Nanobody designs against a Rhodospirillales cupin

Target, cupin from Rhodospirillales: MQDIREESEEVLYTTADIATAGDADIAALKERAARNPRKRCRLCTHSDSLAELHGMLIVHGRDAYVRPHRHAGKAETLHVIEGTAVLVVFDGDGAITRAEALAPVGSGRSFYYRMPEGVFHSLLITSDWLVFYESTTGPFDRTKTENAPWSPEDGDDDDVKDYMARLLGEADCLAANSEK

Starting nanobody binder, numbered sequentially along its chain: QVQLVESGGGSVQAGGSLRLSCVASGDILSAPTIGWFRQAPGKEREGVAALILLYDYPYYADSVKGRFTVSLDNAKNTVYLQMNSLKPEDTALYYCAARLLDTSDSGEDPFQRYWGQGTQVTVSA

Folding the sequences together gives this model.
């Protein structure tokens, strides 16, 4: 990867004015993600956190925990590039209200979603790697993200594993009922 | 191309037990989830129990927790549903189902679900 500023082991920024990304960038992101505790890494294609448009190429390993959360004051989009996941949507009590299988274009499944503000959601990664592109509005403001109070915290590895397994079981049942 | 064959259904008095078997033709460990659904006359099909093989986790619907147990015998490529303390409302056609996640790079549906033919369970009062 060329023209990169490393902000952390999980967060890279392009320094190029016109940013492009290809297979080599995905491979480098996977290599970095494999070495860090949370098994994730992203390439931000916007110049800094103050940009009006945020666009990120993101890699998560199978064990990456996407803690249920919601955003105030912004929506976000997600495009699956590689791998598979289940999008789960929650009500305010932590019950799953919607489960959507996600896979790359050509699979017959959705490869994209737009998440409005205020909706609790998460991703259950079902492949060795999930590669996706995410866009949202800036500037970045960490006070506008709320983790779901019912969800286990990062670092509680046994609780996190059990939680994700329970969610996947519930999501699978919900999906089977809607497949009629 | 997974094929699933259920057996072990039958008639039993309330409070009785049955064990259902589901023999898979393919390697069952390649299915990240495998489990049991049921459908009673005039009702929608519902999930009963599953092995979430991705996380090595048994999942149960609330209506059967504590009464039903799902298990796996790798050597026989067979998933079992042990049903204890059966009630008349457990009467249904029981299906084994497997969901193959991340199984294709050729544009096939990686979430394809495969179903068995079903086995009838009847619980009399």
């Amino acid at each position: 990867m060329q023209d990169i500023r490393e902000e952390s082991e999980e967060v890279l920024y392009t320094t190029a004015d016109i940013a492009t990304a290809g297979d080599a960038d995905i491979a480098a992101l996977k290599e970095r993600a494999a070495r860090n505790p949370r098994k994730r890494c992203r390439l931000c294609t916007h110049s800094d956190s103050l940009a009006e448009l945020h666009g990120m190429l993101i890699v998560h390993g199978r064990d990456a925990y996407v803690r249920p959360h919601r955003h105030a004051g912004k929506a976000e989009t997600l495009h699956v590039i590689e791998g598979t996941a289940v999008l789960v949507v929650f009500d305010g009590d932590g019950a799953i209200t919607r489960a959507e299988a996600l896979a790359p274009v050509g699979s017959g499944r959705s490869f994209y979603y737009r998440m409005p503000e205020g909706v609790f959601h998460s991703l259950l990664i079902t492949s060795d790697w999930l590669v996706f592109y995410e866009s949202t509005t800036g500037p970045f403001d960490r006070t506008k993200t709320e983790n779901a109070p019912w969800s286990p915290e990062d670092g509680d590895d046994d609780d996190v594993k059990d939680y994700m397994a329970r969610l996947l079981g519930e999501a699978d049942c919900l999906a089977a009922n809607s497949e009629k | 191309q997974v094929q699933l064959v259920e057996s072990g259904g039958g008639s039993v008095q309330a409070g009785g037990s049955l064990r259902l078997s589901c023999v898979a033709s393919g390697d069952i460990l390649s299915a990240p989830t495998i489990g049991w659904f049921r459908q009673a006359p005039g009702k929608e099909r519902e999930g009963v129990a599953a092995l979430i093989l991705l996380y090595d986790y048994p999942y149960y619907a609330d209506s059967v927790k504590g009464r039903f147990t799902v298990s796996l015998d790798n050597a026989k490529n067979t998933v079992y549903l042990q049903m204890n303390s059966l009630k008349p409302e457990d009467t249904a056609l029981y299906y084994c189902a497997a969901r193959l996640l991340d199984t294709s790079d050729s544009g096939e549906d990686p979430f394809q679900r495969y179903w068995g033919q079903g086995t009838q369970v009847t619980v009399s009062a």

Every structure and every effect on binding described here is predicted by computation, not measured.

Design 1. Problem: What does Pro32Leu, in the binder's CDR1, do to the starting design? Solution: The design is predicted to bind more tightly and becomes the best so far. Proline has no lasting contact, whereas leucine reaches target Thr126 and Leu168, probably burying more nonpolar surface. Binder Thr33 also gains contact with target Asp172, and binder Leu101 with target Thr84.

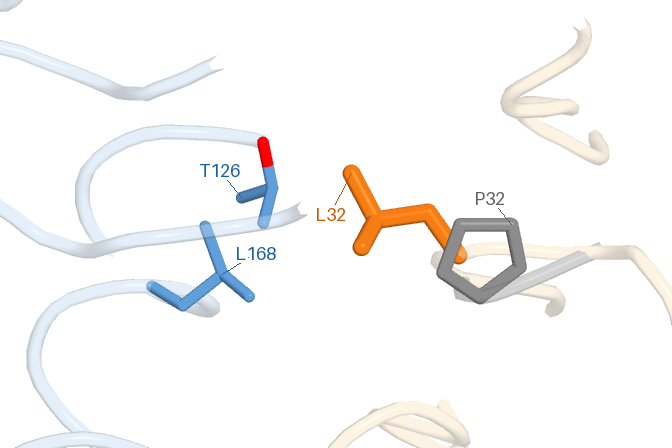
Pro32Leu beside target Thr126 and Leu168, with the old side chain gray, the new one orange and target residues blue. Only one of the repeated predictions is pictured each time, with dashes for its possible hydrogen bonds; the text follows the consensus of the predictions, so the two can differ.

Design 2. Problem: With Leu32 carried forward, how does Phe111Leu in CDR3 fare? Solution: It is predicted to bind more weakly. Phenylalanine lies against target Thr84, Ala101 and Arg109. Leucine keeps the first two but trades the packing on Arg109 for a backbone hydrogen bond, which suggests that the broad ring covers this surface better.

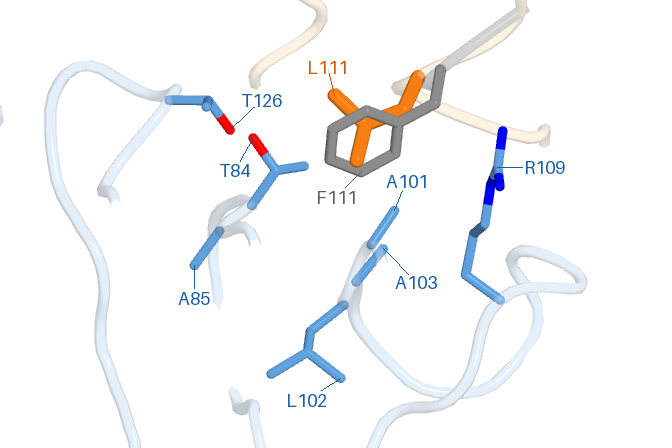
Phe111Leu with target Thr84, Ala101 and Arg109.

Design 3. Problem: What about Phe111Gln at the same position? Solution: This design is predicted to bind much more weakly than the best so far. Glutamine touches target Ala101 and hydrogen-bonds to the Ala85 backbone, while its own backbone bonds to Arg109. Packing on target Thr84 and Arg109 is lost, and the polar bonds apparently cannot make up for it.

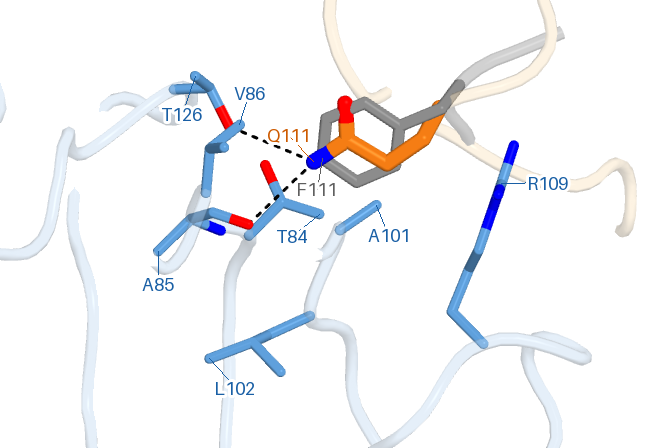
Phe111Gln with target Thr84, Ala85, Ala101 and Arg109.

Design 4. Problem: How does Tyr57Asn + Arg99Lys, in CDR2 and CDR3, compare with the best design so far? Solution: Predicted binding is about the same, so neither substitution is kept. Tyrosine rests on target Asp162, Ala165 and Arg166; asparagine keeps Ala165 and hydrogen-bonds to Asp162. Lysine retains the salt bridge to target Asp172 and loses the one to Glu179, but also avoids arginine's close approach to the like-charged target Arg109. Gains and losses may cancel.

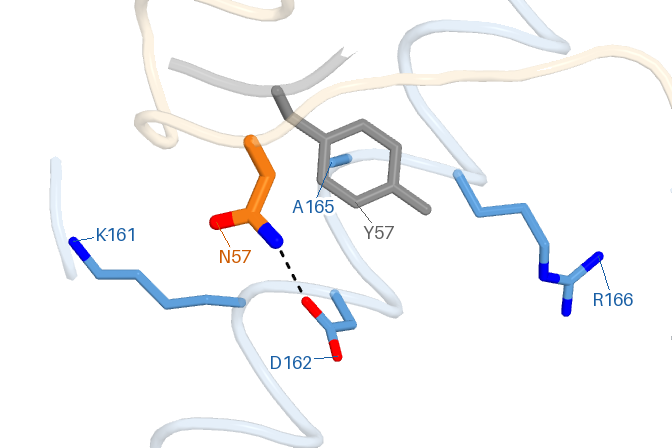
Tyr57Asn with target Asp162, Ala165 and Arg166.

Design 5. Problem: What follows from Tyr59Leu + Pro110Gln, in CDR2 and CDR3? Solution: The pair is predicted to bind more weakly. Tyrosine spans target Arg166, Gly169, Glu170 and Cys173 along a helix, while leucine reaches only Arg166. Glutamine gives up proline's contacts with target Thr84 and Ser107 for a backbone hydrogen bond to Arg109, and binder Asp109 loses its salt bridge to that arginine. Either substitution could be responsible.

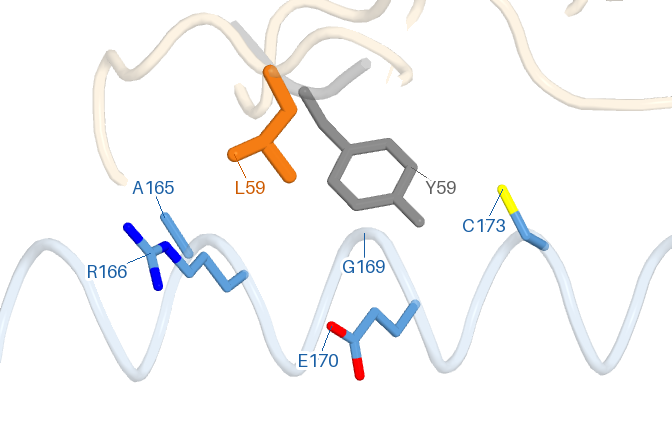
Tyr59Leu with target Arg166, Gly169, Glu170 and Cys173.

Design 6. Problem: What is the effect of Phe111Leu + Arg113Thr, both in CDR3? Solution: The design is predicted to bind much more weakly. Its placement is too uncertain for new contacts to be read. Arg113 forms salt bridges with target Asp172 and Glu179, bonds to the Asp172 backbone and touches Ala176. Short, neutral threonine cannot form such bridges, which plausibly adds to the cost of Phe111Leu seen in design 2.

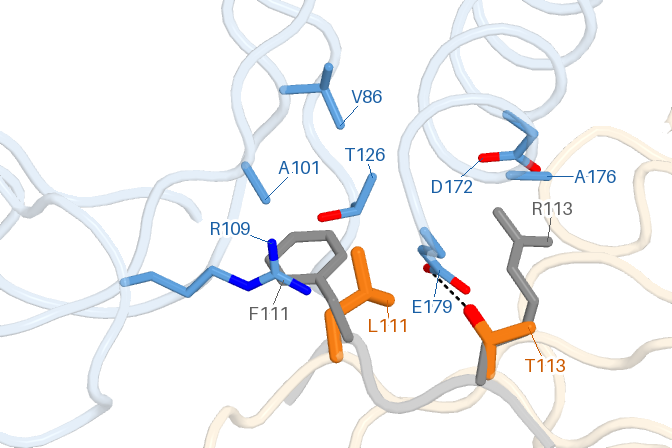
Phe111Leu + Arg113Thr with target Ala101, Arg109, Asp172 and Glu179.

Design 7. Problem: What does Tyr57Asn do alone? Solution: It is predicted to bind about as tightly as the best design so far, and is not kept. Asparagine again hydrogen-bonds to target Asp162, keeps Ala165 and loses Arg166, seemingly an even exchange. Comparison with design 4 suggests that Arg99Lys also changes little.

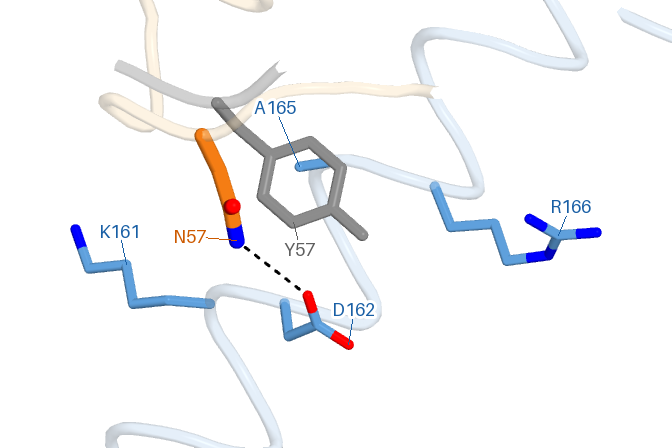
Tyr57Asn with target Lys161, Asp162, Ala165 and Arg166.

Design 8. Problem: How does Asp109Glu + Gln112Arg in CDR3 fare? Solution: It is predicted to bind more tightly, and both substitutions join Leu32 in the best design so far. Aspartate's salt bridge to target Arg109 gives way to packing by the longer glutamate. Arg112 only grazes that residue, where glutamine had no stable contact. Binder Pro110 gains packing and a backbone hydrogen bond with target Arg109, and binder Phe111 reaches target Thr126. The loop may sit more snugly, but neither substitution can be credited alone.

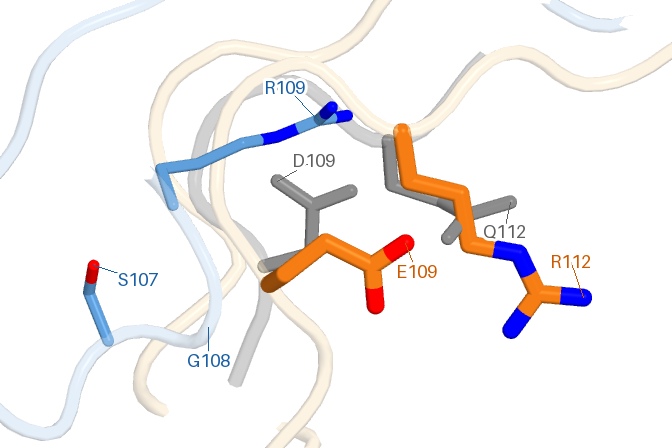
Asp109Glu + Gln112Arg with target Ser107, Gly108 and Arg109.

Design 9. Problem: On this new background, what does Pro110Ala + Phe111Leu do? Solution: The design is predicted to bind more weakly. Alanine replaces proline's packing on target Ser107 and Arg109 with a hydrogen bond between its backbone and that of Ser107. Leucine keeps target Thr84 and Ala101 but no longer lies against Val86, Arg109 or Thr126. Given design 2, losing the aromatic ring may be explanation enough.

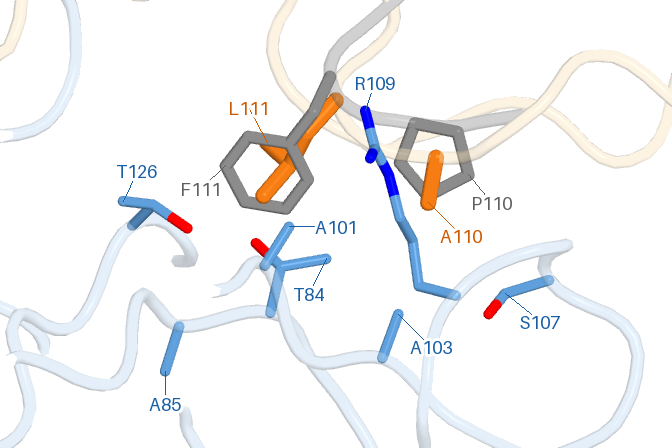
Pro110Ala + Phe111Leu with target Thr84, Ala101, Ser107, Arg109 and Thr126.

Design 10. Problem: What happens with Arg99Phe + Arg112Trp in CDR3? Solution: This pair is predicted to bind much more weakly. Phenylalanine touches target Asp172 but forfeits the salt bridges to it and Glu179, and tryptophan finds no lasting partner. Binder Leu32 and Phe111 also lose some packing. Removing a positive charge beside two acids is a likely cause, though the substitutions are not tested separately.

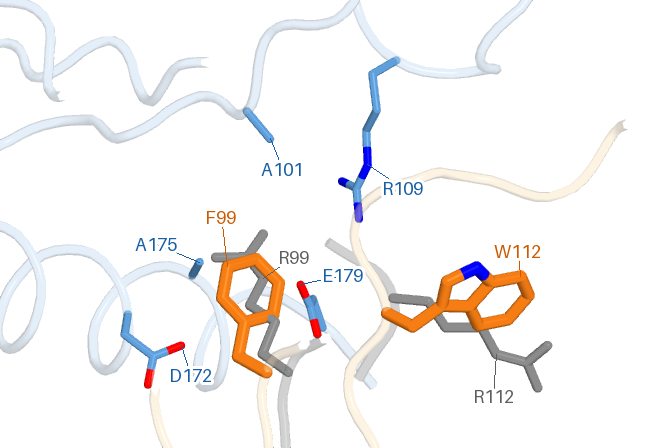
Arg99Phe + Arg112Trp with target Arg109, Asp172 and Glu179.

Design 11. Problem: Does Tyr57Phe in CDR2 change anything? Solution: Predicted binding stays about level, and tyrosine is retained. Phenylalanine keeps the contacts with target Asp162 and Ala165 and adds Arg166. The hydroxyl seems dispensable and, with asparagine also tolerated, the position looks permissive.

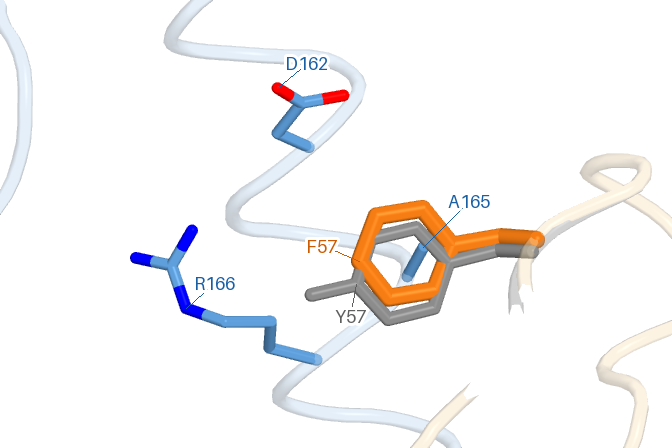
Tyr57Phe with target Asp162, Ala165 and Arg166.

Design 12. Problem: What does the charge reversal Arg112Glu do? Solution: The design is predicted to bind more weakly than the best so far. Both side chains merely brush target Arg109, whose charge would seem to suit glutamate, so the contacts do not explain the result.

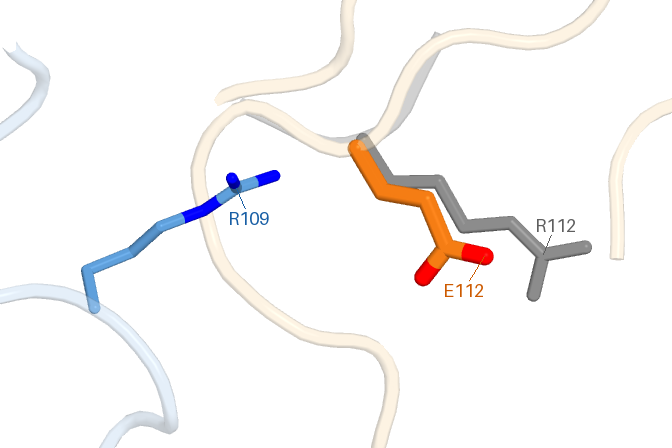
Arg112Glu near target Arg109.

Design 13. Problem: How does Phe111Gly fare? Solution: It is predicted to bind much more weakly. The backbone hydrogen bond to target Arg109 survives, but all the ring's packing on Thr84, Val86, Ala101, Arg109 and Thr126 disappears. Binder Thr33, Leu54 and Pro110 lose contacts too, suggesting that the ring helps seat the wider interface.

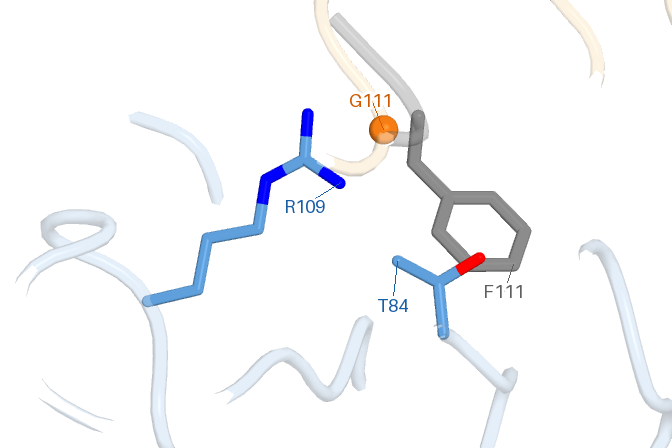
Phe111Gly near target Thr84 and Arg109, with the old binder laid onto the new pose.

Design 14. Problem: What is the effect of Leu101Phe in the binder's CDR3? Solution: This design is predicted to bind more weakly. Leucine nestles against target Thr84 and Thr126, while phenylalanine makes only glancing contact with them. A flat, rigid ring probably fits here less well than a branched side chain.

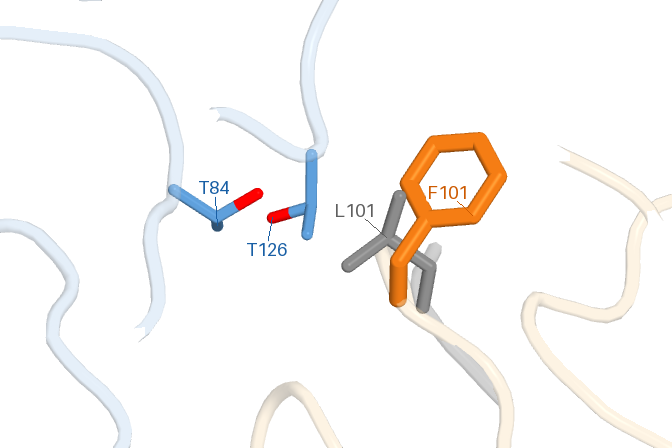
Leu101Phe with target Thr84 and Thr126.

Design 15. Problem: What does Ser30Asn + Phe111Leu, in CDR1 and CDR3, do? Solution: The pair is predicted to bind more weakly. Neither serine nor asparagine holds a contact with the target. Of the ring's five packing partners, leucine keeps only target Thr84, and binder Pro110 shifts from target Arg109 to Thr84 and Ala103. As in design 2, Phe111Leu is the likely cause.

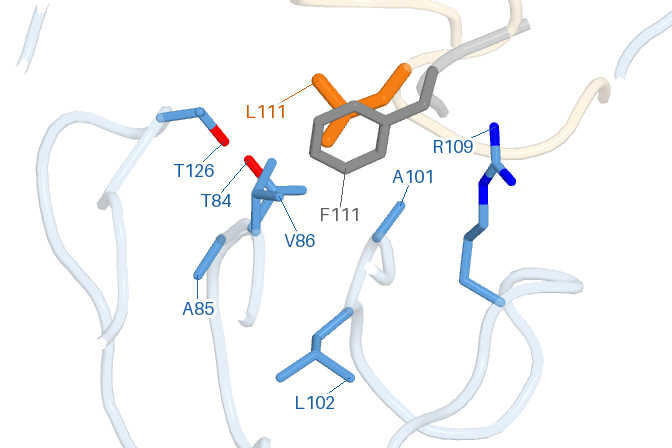
Phe111Leu with target Thr84, Val86, Ala101, Arg109 and Thr126.

The best overall is design 8, carrying Pro32Leu + Asp109Glu + Gln112Arg. It is predicted to bind much more tightly than the starting design, with a confidently modelled interface.

Final sequence: QVQLVESGGGSVQAGGSLRLSCVASGDILSALTIGWFRQAPGKEREGVAALILLYDYPYYADSVKGRFTVSLDNAKNTVYLQMNSLKPEDTALYYCAARLLDTSDSGEEPFRRYWGQGTQVTVSA

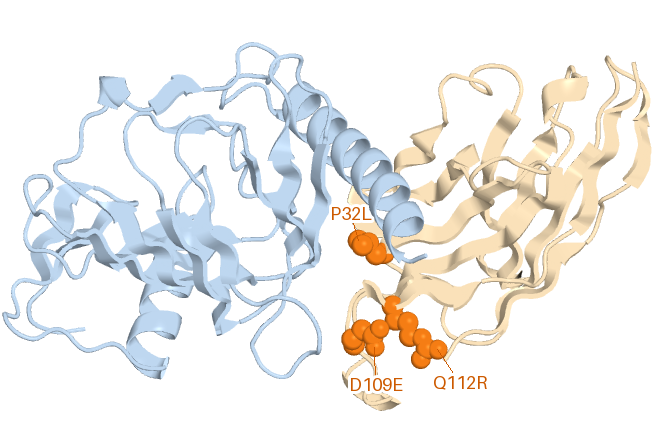
The whole final complex, with the target pale blue, the binder pale orange and side chains that differ from the start as orange spheres.

Against this target, the predictions favor an aromatic ring at binder position 111, covering target Thr84, Val86, Ala101, Arg109 and Thr126; leucine, glutamine and glycine all fall short. They favor leucine at binder positions 32 and 101, around target Thr126, over proline and phenylalanine respectively. They also favor binder Glu109 and Arg112 as a pair near target Arg109.

Along the target's helical face, the predictions favor positive side chains at binder positions 99 and 113, opposite Asp172 and Glu179, and keeping binder Tyr59 and nearby CDR3 Pro110 in place, although this evidence comes from paired substitutions. Binder Ile52, Leu54 and Tyr55 pack around target Leu168 but remain untested, while position 57 accepts tyrosine, phenylalanine or asparagine. The changes to avoid, on these predictions, are glutamate at binder position 112, removing the positive charges that face the target's acids, and giving up the ring at 111, even in return for hydrogen bonds.